# Tuning a minibinder against aspartate kinase

The target is aspartate kinase from Lachnospiraceae.

Target sequence: MTGVAADKNTARISVIGVEDKPGIAFRIFDTLAGNNINVDIILQSVGREGTKDISFTVASDDLENAIRILEENKKRLTIQDITWNEKVAKLSIVGAGMMSNPGVAAKMFDSLYNSRVNINMISTSEIRITVLVAEDDIEQAMIAVHDGFALAD

Starting binder: DKDEYLEFALDIIAQIISALFGLDYEEVYEEVEKLIEEAEDDDDAPYVSFEIAVKVDRDGKEREFKVDVTIDEDKKRFTIEIKDLFPDD

The predicted pose of the binder on its target:
Amino acid sequence: MTGVAADKNTARISVIGVEDKPGIAFRIFDTLAGNNINVDIILQSVGREGTKDISFTVASDDLENAIRILEENKKRLTIQDITWNEKVAKLSIVGAGMMSNPGVAAKMFDSLYNSRVNINMISTSEIRITVLVAEDDIEQAMIAVHDGFALAD
Amino acid sequence: DKDEYLEFALDIIAQIISALFGLDYEEVYEEVEKLIEEAEDDDDAPYVSFEIAVKVDRDGKEREFKVDVTIDEDKKRFTIEIKDLFPDD
């Protein structure tokens, strides 16, 4: 594990009640990409019968445009409602990959849990583990993770 | 390839959930494995998405947490959301 990083320039968007059919998530993200909006941290969750909810993050500077584009395409993309939260931040552990260090994720979560930091979302990849926390909690979260891994700065 | 990543993701997801909630790893592993197999039938490539309910008994009180998981087979990453881990109030 190489270090801990924070990114406060992020916002979470959720599209609610999307029709649960093949390819709908791809169509949503393709529409955003076609308008030069990059998304990260993608989560699909169970909605009401026959629907699902899709959450993702965008850069804060892209939030207004992402919402506008989603509203303009609401019916075509079968979106019933759009919600967002711009008071979030990403906290990442970067370095050793999850595939070679499975205990790293558990330790990160244990450190955050013991410090009573609420975790919005957790995203993992080969080279990083990222959690989404409330923006006001980011400094506490960084300290908790740094101390939990006994990092020497 | 894809099967390798899903097997890896299954293992790590089970470790995270069992560690967070103090559950038996093998029992969590089997439940997540079943949910992944069911989710693969939905043909939502590159995403495999599912929800697992976790019941925890703490100080004689049972609490239920909903854990949503999305695995992205193309980017080889997964996302977990745990709703109400520390409920307000």

All structures and binding effects here come from computation, not measurement.

## Helix 1 and the sheet

Q: What does I12K/L20E/D44N/Y47M do to the starting binder?

A: Predicted binding is unchanged, so the start remains the parent. On helix 1, K12 trades contact with target M98 and P102 for a hydrogen bond to the M99 backbone, while E20 sits unfavorably near target D110. Loop residue N44 loses the hydrogen bond to target Q44 and the salt bridge to K52. On strand 1, M47 shifts from target A25 to F29 and I42. Gains and losses may cancel.

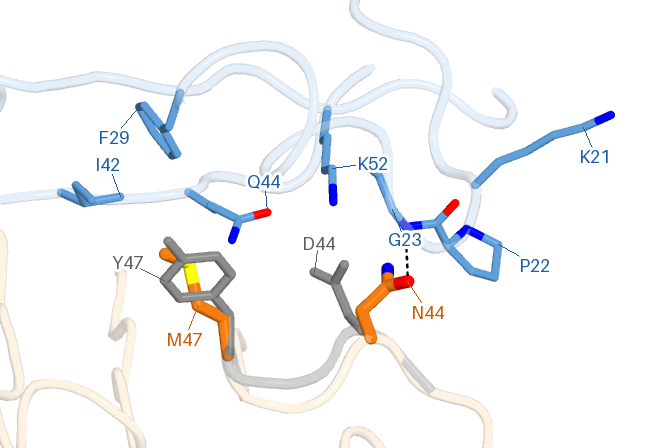
Y47M and D44N near target F29, I42, Q44 and K52, with old side chains gray, new ones orange and target residues blue. The close-ups each come from a single predicted structure, whose polar contacts are dashed; a bond that most other predictions lack is treated as absent in the text.

Q: How does F8R/D42E/S49E/T70N fare?

A: It ties with the parent in silico and is set aside. On helix 1, R8 exchanges nonpolar contact with target M98 and M99 for a salt bridge to E126. On strand 2, N70 preserves threonine's hydrogen bond to the target Q44 backbone. Neither glutamate engages the target much, and binder D44 loses its polar contacts.

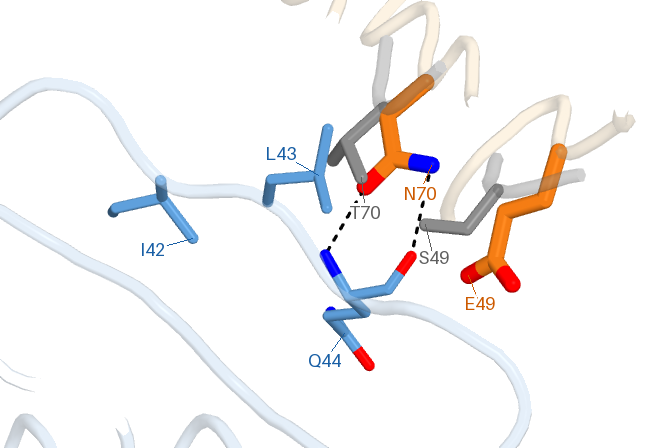
T70N and S49E beside target I42, L43 and Q44.

Q: What about R77S/T79L, on strand 3?

A: This mutant underperforms in silico and is dropped. In the parent, R77 forms a salt bridge with target D40, and T79 hydrogen-bonds to the I42 backbone while nestling against L43, M121 and S123. The mutant cannot be placed reliably, so its contacts are unknown. Serine cannot make that salt bridge and leucine may be too bulky, but the effects cannot be separated.

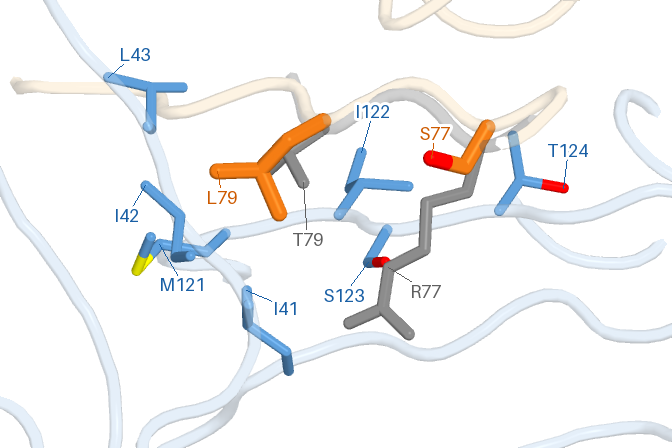
T79L and R77S, with target I42, L43, M121 and S123.

Q: Does F8Y/Q15M, on helix 1, change anything?

A: Computed binding holds level, and the parent stays. Y8 gives up target M98 but adds hydrogen bonds to the backbone of M99 and S100. M15 rests against target P102, which glutamine only grazed. New contacts evidently do not guarantee a predicted gain.

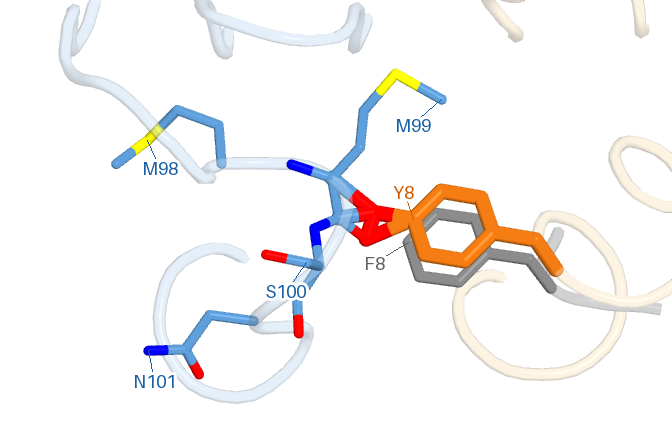
F8Y next to target M98, M99 and S100.

Q: And D43L/F78L?

A: The prediction is again flat, so neither swap is kept. Loop position 43 only brushes target P22 either way. On strand 3, L78 loses the ring's contact with target T124 but retains the backbone hydrogen bond to it, which may matter more.

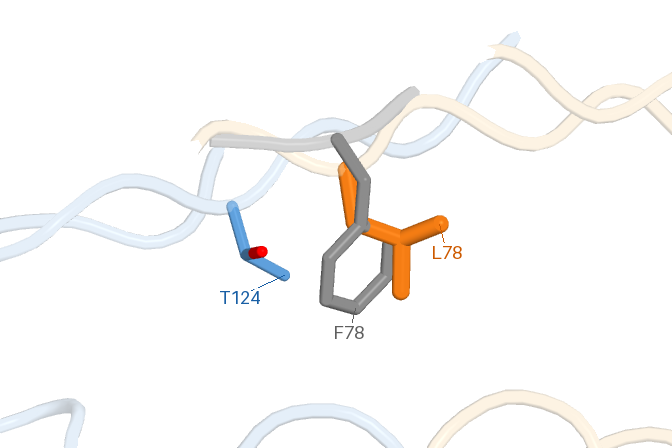
F78L alongside target T124.

Q: What happens with L20N/F86L?

A: There is no predicted gain or loss, and the parent stands. N20 still meets target F109. In the C-terminal loop, F86 lay against target Y113, R116, V117 and N118, whereas L86 finds no lasting partner. That broad aromatic contact seems dispensable here.

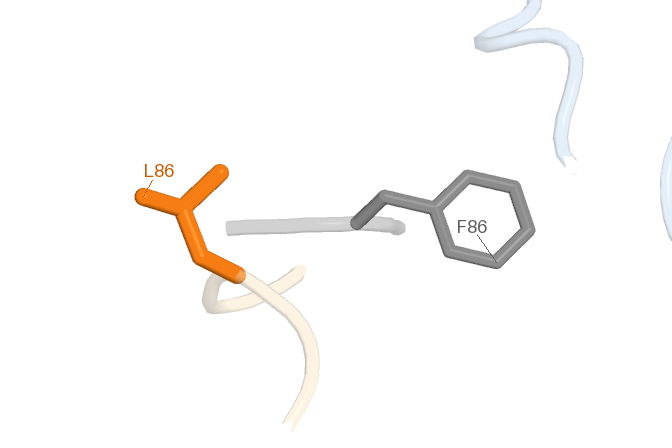
F86L, with the old binder overlaid on the new pose and no target residue near enough to draw.

## Helix 1 and the C-terminal end

Q: How does F8R/E51R compare?

A: It outperforms the parent in silico and replaces it. R8 again leaves target M98 and M99 to pair with E126. On strand 1, R51 lies against target V46, which glutamate hardly reached. Binder S49 gains a hydrogen bond to target Q44, and binder I82 pairs its backbone with target N120. F8R appeared earlier without benefit, so E51R or the combination may be responsible.

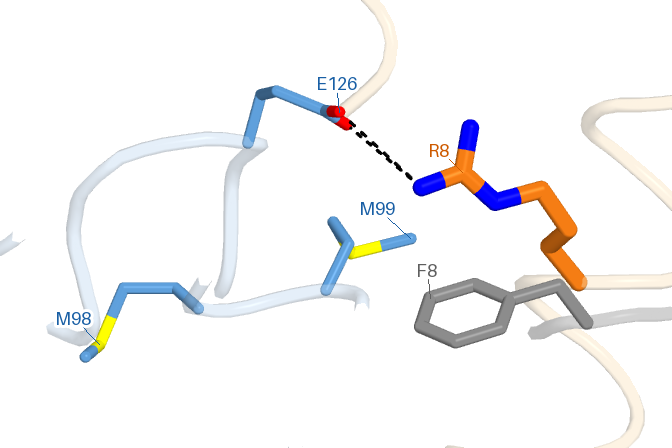
F8R near target M98, M99 and E126.

Q: What comes of adding I12L/Q15T/I82L/D89N?

A: Predicted binding is stronger, and this becomes the parent. L12 keeps target M99 and P102 and also reaches T124, while T15 stays on P102. On strand 3, L82 moves from target F109 to I119 and I122, and binder I16 picks up F109. Terminal N89 replaces a salt bridge to target R116 with a hydrogen bond to its backbone. A snugger nonpolar fit is plausible, though no swap is tested alone.

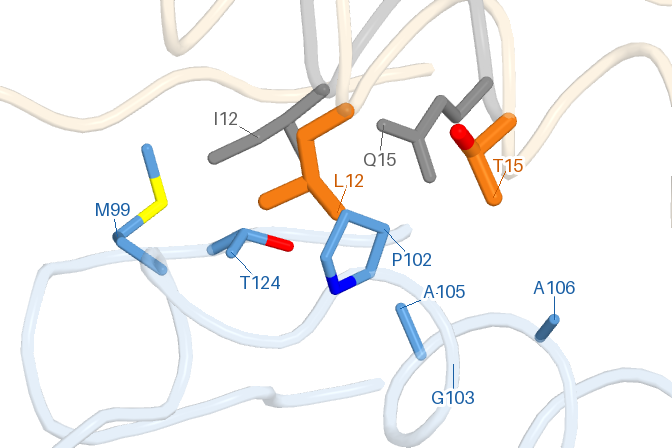
I12L and Q15T facing target M99, P102 and T124.

Q: Where does V69M/D84Q land?

A: It is level with the parent in silico and goes no further. Strand 2 position 69 only skims target L43 before and after. In the loop, Q84 touches target N118 as aspartate did, suggesting that this contact needs no charge.

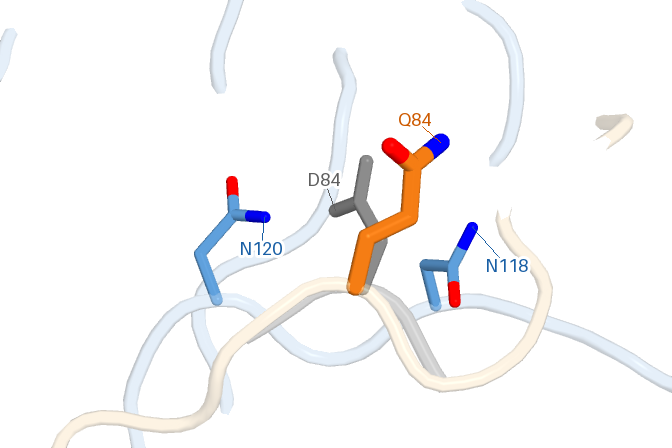
D84Q by target N118 and N120.

Q: What is the effect of R58Y/I80L/L85S/F86Q?

A: Computed binding goes down, and the mutant is discarded. On strand 1, Y58 loses arginine's hydrogen bond to target Y113. L80 keeps its backbone pairing with target I122, but S85 and Q86 let go of the N118 region, and binder L82 and N89 lose hydrogen bonds too. Since F86L was tolerated earlier, the wider release of this end is a likelier cause than losing the ring alone.

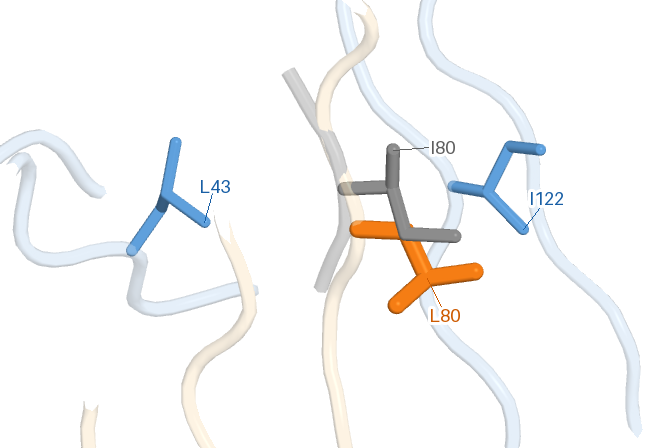
I80L with target L43 and I122.

## Strand 1 and the loops

Q: Does D44F/Y47F move the prediction?

A: Predicted binding stays about the same, so the parent is retained. F44 leans against target Q44 and K52, replacing aspartate's polar bonds with surface contact. F47 keeps target A25 and exchanges F29 for I42 and Q44. Neither the charge at 44 nor the hydroxyl at 47 looks essential.

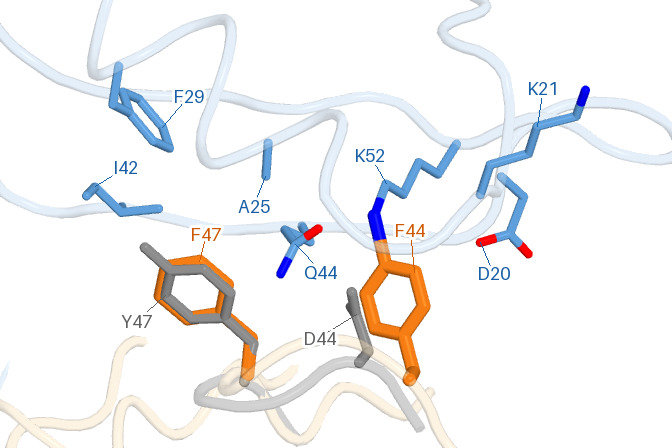
Y47F and D44F among target A25, F29, I42, Q44 and K52.

Q: How about V69I/L82I/D84S/L85E?

A: This is a poorer predicted binder and is not kept. I69 remains peripheral. Back as isoleucine, residue 82 holds its backbone bond to target N120 but loses I119 and I122. S84 and E85 disengage from target N118, and binder F86 and N89 lose their hydrogen bonds. Once more, a predicted loss accompanies a loosened C-terminal loop.

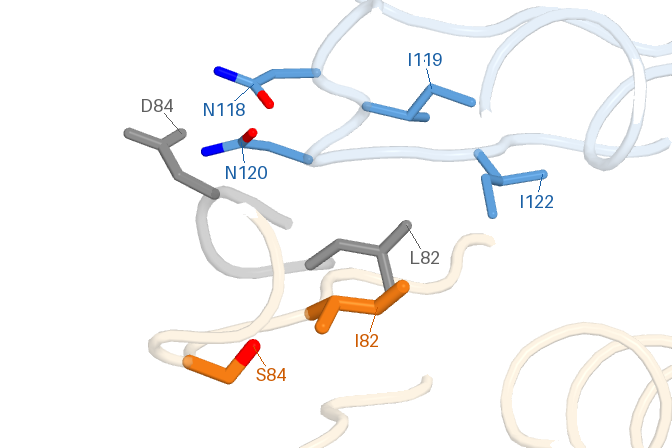
L82I and D84S near target N118, I119, N120 and I122.

Q: What does A19V/Y47F do?

A: It brings a large predicted gain and becomes the parent. On helix 1, alanine touched only target A106, whereas V19 also reaches F109 and D110. Binder T15 gains target A106, and binder I16 gains I122. F47 keeps target A25 and drops F29. Y47F made no difference alongside D44F, so valine filling space against the target helix is the likelier explanation, though A19V is never tested alone.

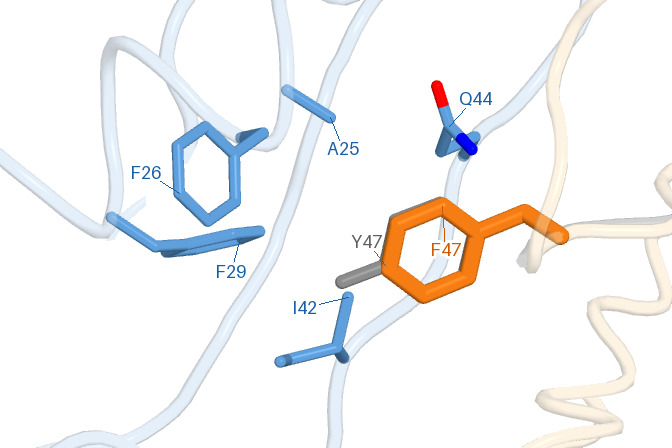
Y47F beside target A25, F29 and I42.

## Strand 3 and the periphery

Q: What follows from D11P/D43T/V69I/T79V?

A: Computed binding barely shifts, and the parent stays. P11 on helix 1, T43 and I69 make little or no target contact. V79 loses the hydrogen bond to the target I42 backbone but still fits against I41, I42 and L43, and adds S123. Valine is shaped like threonine, so shape may count for more than the hydroxyl.

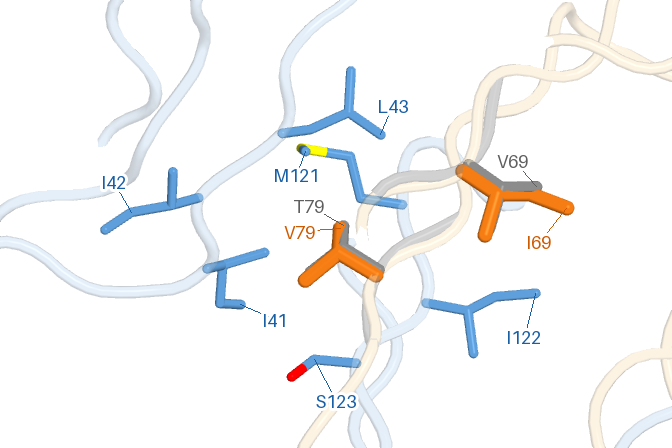
T79V and V69I, with target I41, I42, L43 and S123.

Q: What about E33K/V56A/D57K/K83E?

A: Computed binding goes up, and the swaps are kept. Positions 33 on helix 2, 56 and 57 on strand 1, and 83 in the loop make no persistent target contact before or after. Elsewhere, binder D59 gains a salt bridge to target R116, and binder L85 meets target Y113. The effect is presumably indirect, and the contacts do not show how it arises.

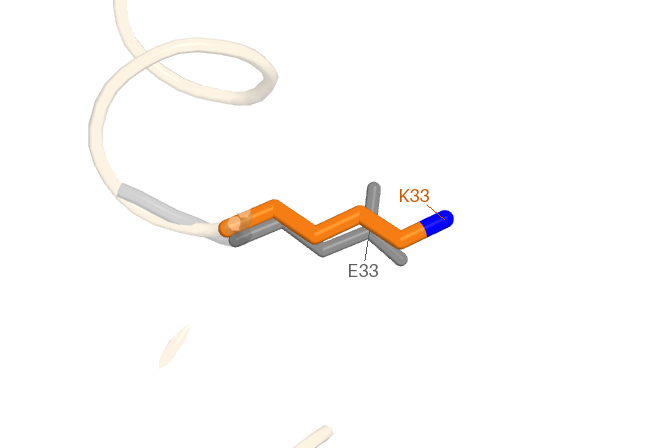
E33K, with no target residue close enough to draw.

## What this target wants

That last mutant is the best overall, with far stronger predicted binding than the start. It carries F8R/E51R, I12L/Q15T/I82L/D89N, A19V/Y47F and E33K/V56A/D57K/K83E.

Final binder: DKDEYLERALDLIATIISVLFGLDYEEVYEEVKKLIEEAEDDDDAPFVSFRIAVKAKRDGKEREFKVDVTIDEDKKRFTIELEDLFPDN

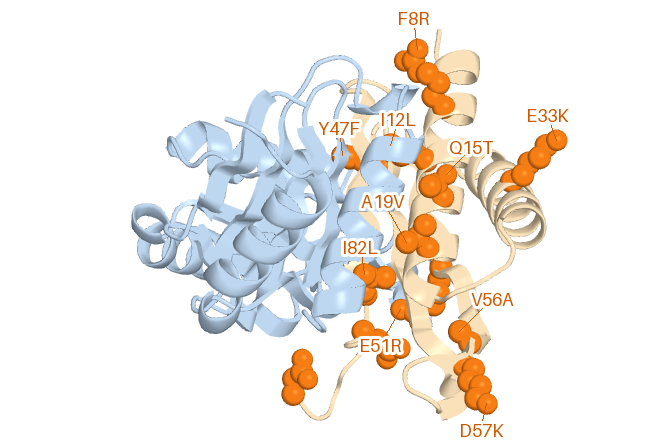
The final complex, with the target pale blue, the binder pale orange and side chains changed from the start as orange spheres.

The predictions favor a binder strand whose positions 78, 80 and 82 pair through the backbone with target T124, I122 and N120. Along it, they favor R77 and E81 opposite target D40 and R12, compact threonine or valine at 79, and leucine at 82.

On helix 1, they favor aliphatic side chains at 12, 16 and 19, covering target M99, P102, A106 and F109. At the C-terminal end, binder R58, D59, D84, L85 and N89 hold the target stretch from Y113 to N118 through polar bonds and leucine packing. Binder positions 43, 44 and 69 look permissive.

The predictions argue against R77S/T79L and against combinations that put polar residues at 85 and detach the C-terminal loop. Every mutant changes several residues, so these single-position preferences remain inferences.